# Fitting a minibinder to a polyketide cyclase/dehydrase

How can a small helical protein cover a greasy surface while accommodating the charged and polar groups around it? That was the problem posed by this site on a polyketide cyclase/dehydrase from Solirubrobacterales, where helical and loop segments mixed aromatic and aliphatic side chains with arginines, an aspartate and an asparagine.

Target sequence: MATRTVDVVRPCAASREAVWELLADVSTWTEWGLFDEARLETPGPDEPQGVGARRLLRTDRARNLDEIFVHEPPHRLAWLVIKGSLPVRNLRSEVQLTEIPGGTEIWWRYSYEPRIFGTAWILDRNLKLFLADATRRLAVRAETGAPAADDD

Starting sequence of the 71-residue binder: DALEKFLDLFREFVKEHEDDDLSEEEAAEEFFKLVDENFGDDDMDFFIANIGYFIELFVELYRAWKRRKRR

Backbone model:
Amino acid sequence: MATRTVDVVRPCAASREAVWELLADVSTWTEWGLFDEARLETPGPDEPQGVGARRLLRTDRARNLDEIFVHEPPHRLAWLVIKGSLPVRNLRSEVQLTEIPGGTEIWWRYSYEPRIFGTAWILDRNLKLFLADATRRLAVRAETGAPAADDD
Amino acid sequence: DALEKFLDLFREFVKEHEDDDLSEEEAAEEFFKLVDENFGDDDMDFFIANIGYFIELFVELYRAWKRRKRR
């Protein structure tokens, strides 16, 4: 089974630094994100939330422990899901922030290998929906200082 | 609810494929297409949000059904 990738791209009216402050601080993820619990489990050896940092992220539906392997402020953050709820291998995520006229372009992606061959298309759909919602919530929080409302 | 619909579709799926010898992979691909075709928006939203659970459930049910079928 080949590696699969899904992503979203969304413009945001906030500065790259404003978006980065939210994205790179896992403690904010319960405020703008989709998580019931989000905390630093193990600090990184150099930067507490930098490379090597491990984070716990939980909803009533999913529980992930991940580890930061790219931390390039203010524009690039990537992590590997070490333990997770989806039936996948090598699940990793990356966010890149690029300055654009009027704000920041957020590019958020996942890549993974399905554990159960033939389920890839629905896993892609699941991850794409999560990415779209998470990216929207990050953008709105950065733009307004307040959490996004749920859609419909 | 979405779980009840899932189980109903699974029962229909195995009945339709009783004489087929589909691999787990082939069965998963066909079954989840059937779910996509039959679920309304609200049930699909719940299903997608809980896809890890439903994939594991399908695998457990299908493996149990194949063991019973093969004796």
């Amino acid at each position: 089974m080949a590696t699969r990738t899904v992503d979203v791209v969304r413009p945001c009216a906030a500065s790259r630094e404003a978006v980065w402050e939210l994205l790179a601080d896992v403690s904010t993820w319960t405020e703008w994100g989709l998580f019931d619990e989000a905390r630093l489990e193990t600090p990184g050896p150099d930067e507490p939330q930098g490379v090597g940092a491990r984070r716990l992220l939980r909803t009533d539906r999913a529980r992930n422990l991940d580890e930061i392997f790219v931390h390039e402020p203010p524009h690039r953050l990537a992590w590997l899901v070490i333990k997770g709820s989806l039936p996948v291998r090598n699940l990793r995520s990356e966010v890149q922030l690029t300055e654009i006229p009027g704000g920041t372009e957020i590019w958020w992606r996942y890549s993974y290998e399905p554990r159960i061959f033939g389920t890839a298309w629905i896993l892609d759909r699941n991850l794409k929906l999560f990415l779209a919602d998470a990216t929207r919530r990050l953008a709105v929080r950065a733009e307004t200082g307040a959490p996004a409302a749920d859609d419909d | 609810d979405a779980l009840e619909k899932f189980l109903d579709l699974f029962r229909e799926f195995v009945k339709e494929h009783e004489d087929d010898d589909l691999s787990e992979e082939e069965a998963a691909e066909e079954f989840f297409k059937l779910v996509d075709e039959n679920f309304g928006d609200d049930d699909m939203d719940f299903f997608i949000a809980n896809i890890g659970y439903f994939i594991e459930l399908f695998v457990e049910l299908y493996r149990a059904w194949k063991r019973r079928k093969r004796r």

Nothing here was measured: the structures were predicted, and every judgment about binding was inferred from them. Each mutant was made from, and compared with, the best design up to that point, called the parent sequence.

## Glu25→Tyr/Glu29→Tyr

Glu25→Tyr/Glu29→Tyr, in binder helix 2, was predicted to be strongly deleterious. Glu25 had rested against target Phe117 and Gly118, while Glu29 had only grazed target Gly118 and Trp121. The mutant could not be placed reliably. The rings may have been too bulky, but their effects could not be separated here.

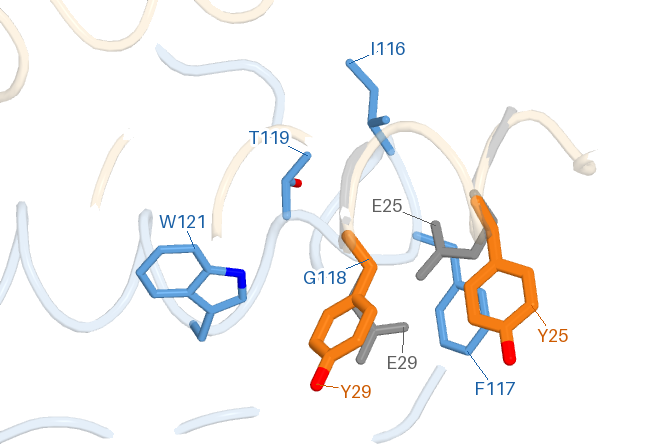
Glu25→Tyr/Glu29→Tyr laid onto the parent's pose, with old side chains gray, new ones orange, and target Ile116 to Thr119 and Trp121 blue. Each close-up shows one of several predicted models, with close polar atoms joined by dashes; a bond that most other predictions lack is treated as absent in the text.

## Ala49→Ser

In helix 3, Ala49→Ser was predicted to be neutral. Alanine had leaned on target Arg61, whereas serine just brushed target Asn126. The added hydroxyl apparently offered no net advantage, and alanine stayed.

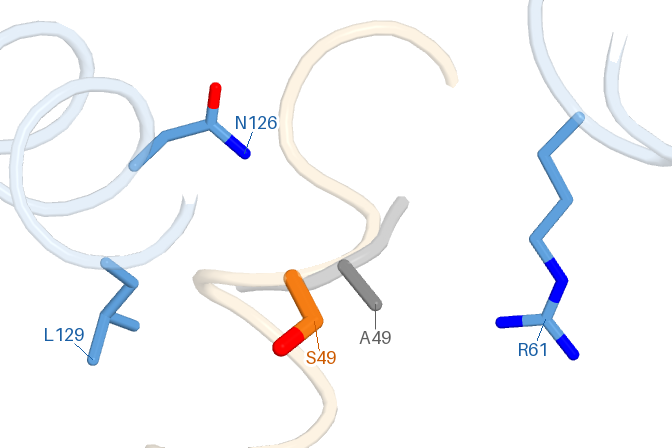
Ala49→Ser with target Arg61, Asn126 and Leu129.

## Glu25→Tyr

Glu25→Tyr alone left the design less likely to bind, by the model. Glutamate had lain against target Phe117 and Gly118, but with tyrosine no dependable arrangement emerged. Space beside this stretch of target backbone was probably too limited for a ring.

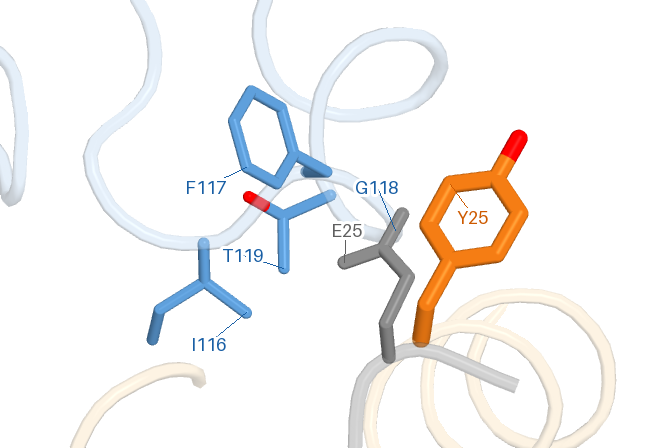
Glu25→Tyr beside target Ile116, Phe117, Gly118 and Thr119.

## Asn50→Trp

Asn50→Trp, in helix 3, was predicted to be beneficial and entered the parent sequence. Asparagine had contacted target Arg61, and tryptophan reached both that residue and its loop neighbor Asp60. A broad indole ring is a good partner for arginine's flat charged group, which may explain the gain. Binder Glu25 also picked up contact with target Ile116.

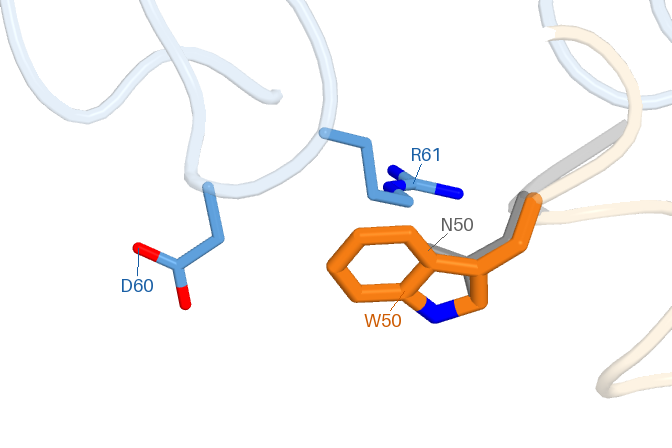
Asn50→Trp with target Asp60 and Arg61.

## Phe47→Tyr

The model made the helix 3 mutant Phe47→Tyr less likely to bind. Both rings sat against target Ile122, whose hydrocarbon side chain offers nothing to a hydroxyl. Elsewhere, binder Met44 met target Trp121, while binder Glu25 lost its contacts with target Ile116 and Phe117. Either the extra polarity or this rearrangement could have been responsible.

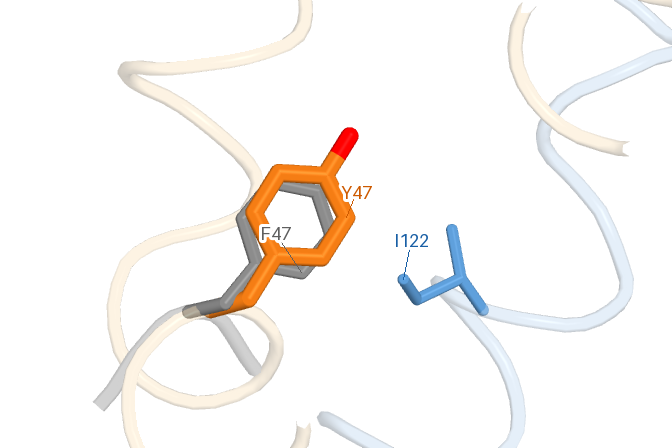
Phe47→Tyr next to target Ile122.

## Glu25→Gln/Phe32→Tyr

Together, Glu25→Gln/Phe32→Tyr were predicted to be strongly deleterious. In helix 2, Glu25 had touched target Ile116 and Phe117 and hydrogen-bonded to the backbone of Phe117 and Gly118. Binder Phe32 had covered target Thr119 and Trp121. Without a trustworthy structure for the mutant, the cause remained unclear, and neither change could be singled out.

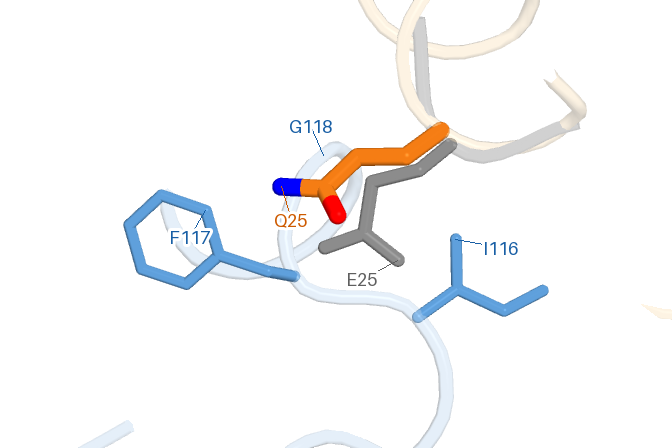
Glu25→Gln laid onto the parent's pose, with target Ile116, Phe117 and Gly118.

## Asp36→Glu/Phe47→Leu

With Asp36→Glu/Phe47→Leu, the design was more likely to bind, by the model, and both changes were kept. Glutamate preserved the helix 2 contact with target Trp121 and the salt bridge to Arg125, while leucine took over the contact with target Ile122. A longer acid or a smaller hydrophobe may have fitted more comfortably, but the unchanged partners did not reveal which mattered.

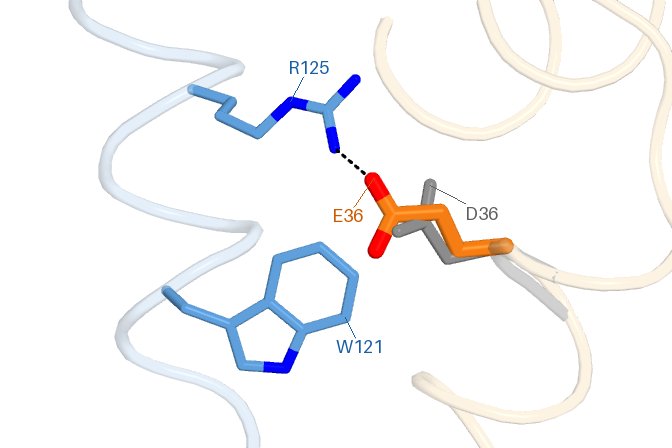
Asp36→Glu with target Trp121 and Arg125.

## Glu24→Phe

Glu24→Phe, in helix 2, was predicted to be deleterious. The ring settled against target Ile116, which glutamate had scarcely reached, but the binder shifted. Its Glu36 and Met44 gained packing against target Arg125 and Leu129, respectively. Meanwhile, binder Glu29 left target Gly118, binder Ile48 lost target Arg125 and its backbone hydrogen bond to Asn126, and binder Asp45 approached the similarly charged target Asp133. These costs seemingly outweighed the new packing.

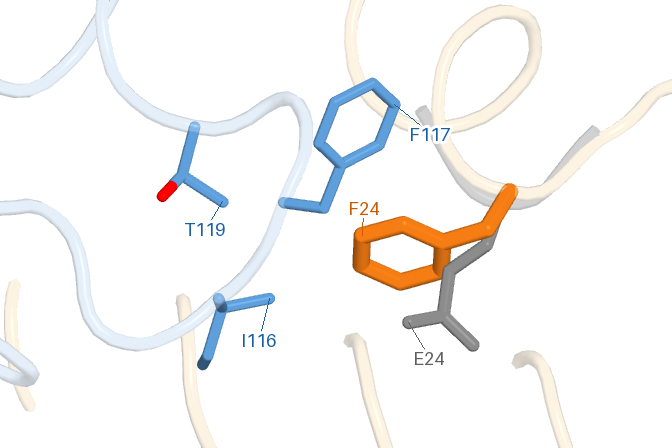
Glu24→Phe with target Ile116, Phe117 and Thr119, the old binder laid onto the new pose.

## Phe46→Tyr

Phe46→Tyr made little difference to predicted binding and was not retained. Neither ring at this helix 3 position touched the target consistently, so the hydroxyl presumably had little to affect.

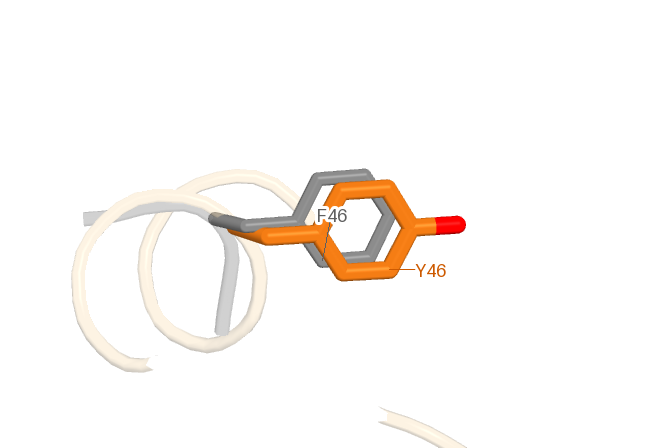
Phe46→Tyr, with no target residue near enough to draw.

## Ile51→Val

The prediction for Ile51→Val was beneficial, and valine joined the parent sequence. Isoleucine had contacted target Ile122 and Asn126; valine kept both and added Leu123. Removing one carbon while preserving a branched, nonpolar shape may have let helix 3 seat more snugly.

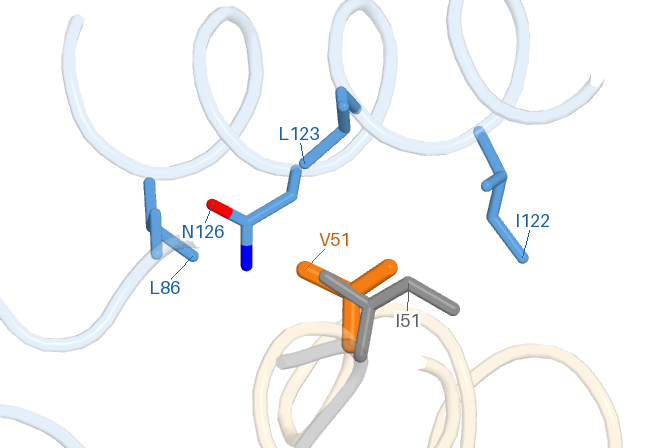
Ile51→Val among target Leu86, Ile122, Leu123 and Asn126.

## Ile55→Thr/Glu56→Phe

The helix 3 pair Ile55→Thr/Glu56→Phe lowered the modelled likelihood of binding. Threonine retained target Pro87 and Thr119 but lost Leu123. Phenylalanine found no steady partner where glutamate had skimmed target Pro87. Binder Phe32 gained target Ile122, and binder Glu29 lost target Gly118. Poorer hydrophobic coverage by threonine was a plausible cause, though neither change was tested alone.

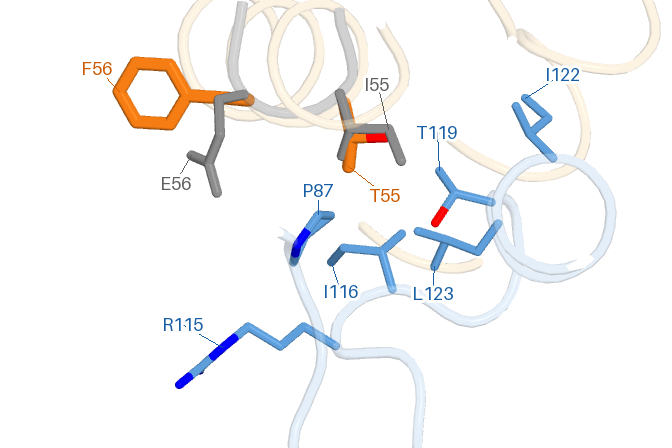
Ile55→Thr/Glu56→Phe with target Pro87, Arg115, Ile116, Thr119, Ile122 and Leu123.

## Glu29→Gln

Glu29→Gln was predicted to be neutral, and glutamate remained. Both side chains reached from helix 2 to target Gly118, suggesting that this contact did not depend on a negative charge.

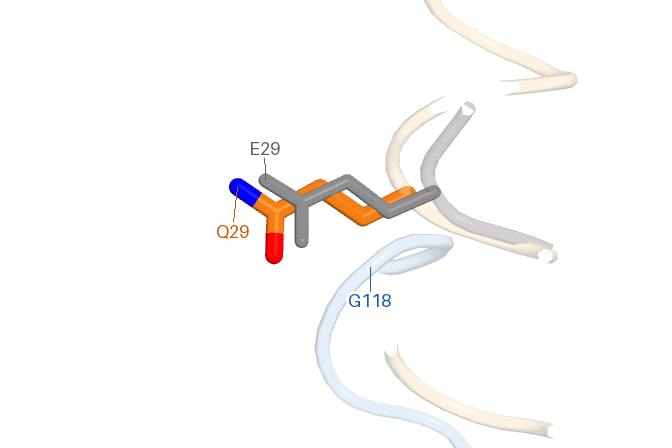
Glu29→Gln beside target Gly118.

## Glu25→Gly

By the model, the Glu25→Gly mutant was more likely to bind, and it became the parent sequence. Glutamate had pressed against target Ile116, whereas glycine only grazed Ile116, Phe117 and Gly118. Binder Val51 also lost target Leu123. Lost contacts alone did not explain the gain, but relief of crowding would fit both this result and the earlier tyrosine penalty.

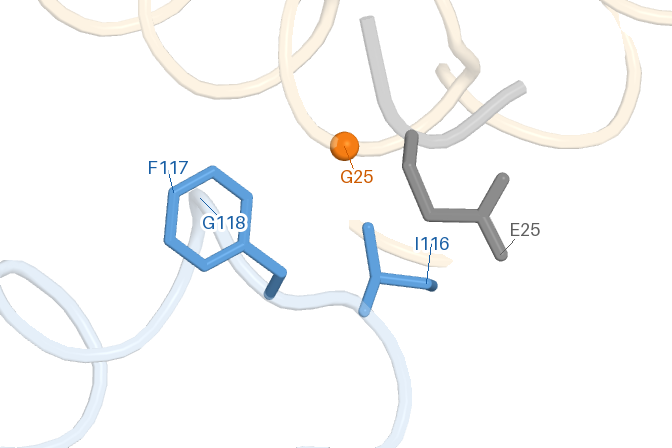
Glu25→Gly with target Ile116, Phe117 and Gly118.

## Glu56→Asn

Glu56→Asn came out neutral in the prediction and was set aside. In this parent, Glu56 formed a salt bridge with target Arg115, while asparagine made only glancing contact with target Ser85 and Pro87. The bridge seemed dispensable, perhaps because pairing charges also costs them favorable interactions with water.

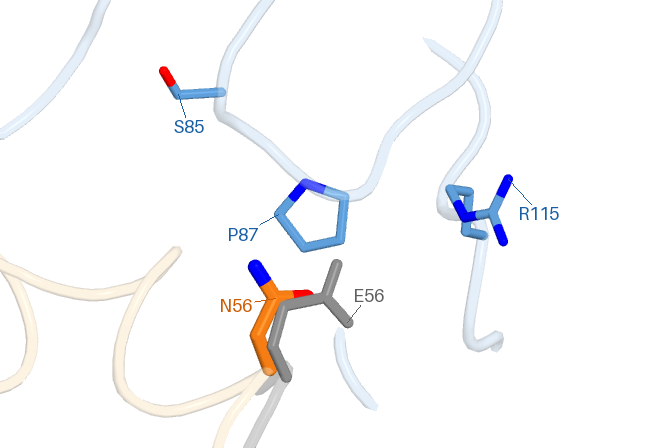
Glu56→Asn near target Ser85, Pro87 and Arg115.

## Ala28→Ile

Ala28→Ile, in helix 2, made binding far less likely in the model. Alanine had lightly touched target Ile116, Gly118 and Thr119. Isoleucine packed against Ile116, but binder Val59 lost that same partner and binder Glu56 lost its bridge to target Arg115. Although binder Trp50 gained target Asp60, the larger side chain may have acted as a wedge.

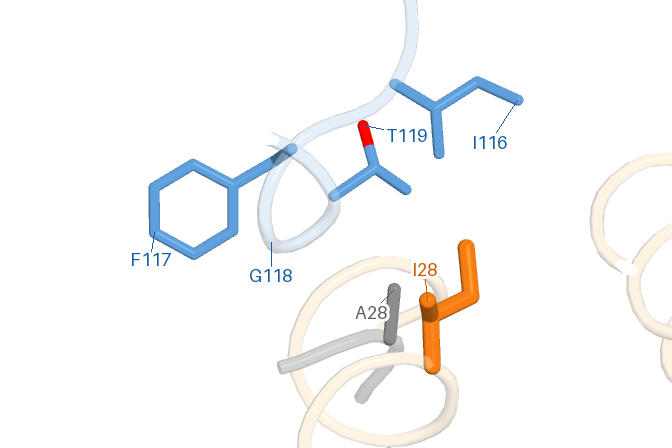
Ala28→Ile with target Ile116, Phe117, Gly118 and Thr119.

## Asp41→Glu/Asp45→Arg

Asp41→Glu/Asp45→Arg was predicted to be neutral and was not carried forward. Neither helix 3 position held a lasting target contact before or after, which probably explains why even a charge reversal was tolerated.

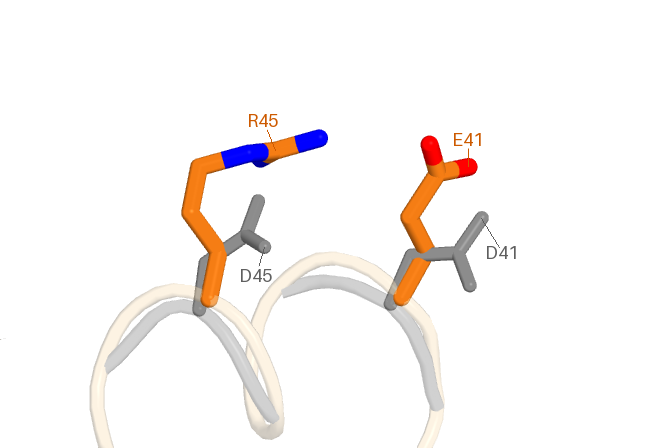
Asp41→Glu/Asp45→Arg, with no target residue close enough to show.

## Glu25→Gly/Asp36→Glu/Phe47→Leu/Asn50→Trp/Ile51→Val

The best design carried these five changes. By the model, it was far more likely to bind than the starting design, and its interface was predicted with confidence.

Final sequence: DALEKFLDLFREFVKEHEDDDLSEGEAAEEFFKLVEENFGDDDMDFLIAWVGYFIELFVELYRAWKRRKRR

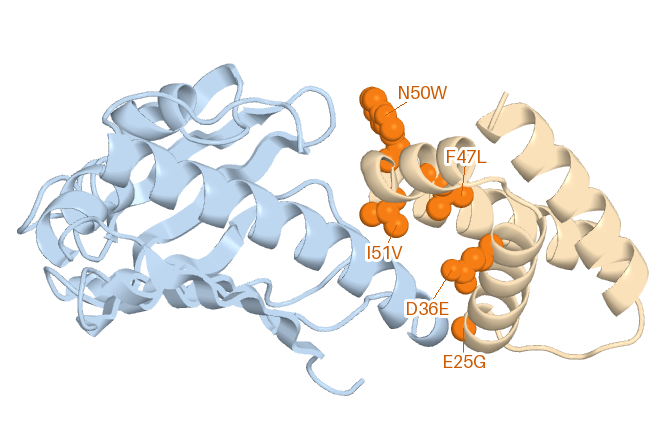
The final complex, with the target pale blue, the binder pale orange and side chains that differ from the start as orange spheres.

## What this target wants from a binder

The predictions favored compact, nonpolar side chains along binder helix 3. Leu47, Ile48 and Val51 gathered around target Ile122, Ile55 covered target Pro87, Thr119 and Leu123, and Val59 met target Ile116. Binder Phe32 and Met44 lay against target Trp121, and a large aromatic at binder position 50 suited target Arg61.

Polar contacts framed this core. An acid at binder position 36 paired with target Arg125, and binder Ile48 and Ala49 made backbone hydrogen bonds to target Asn126 and Arg61, respectively. Charge at binder positions 29 and 56 appeared optional.

The predictions favored small residues at binder positions 25 and 28, facing target Ile116 to Thr119, and disfavored bulk there or at binder position 24. They also argued against tyrosine at binder position 47 and, less certainly, a small polar residue at 55. An added contact was no guarantee of better predicted binding when the rest of the interface was disturbed.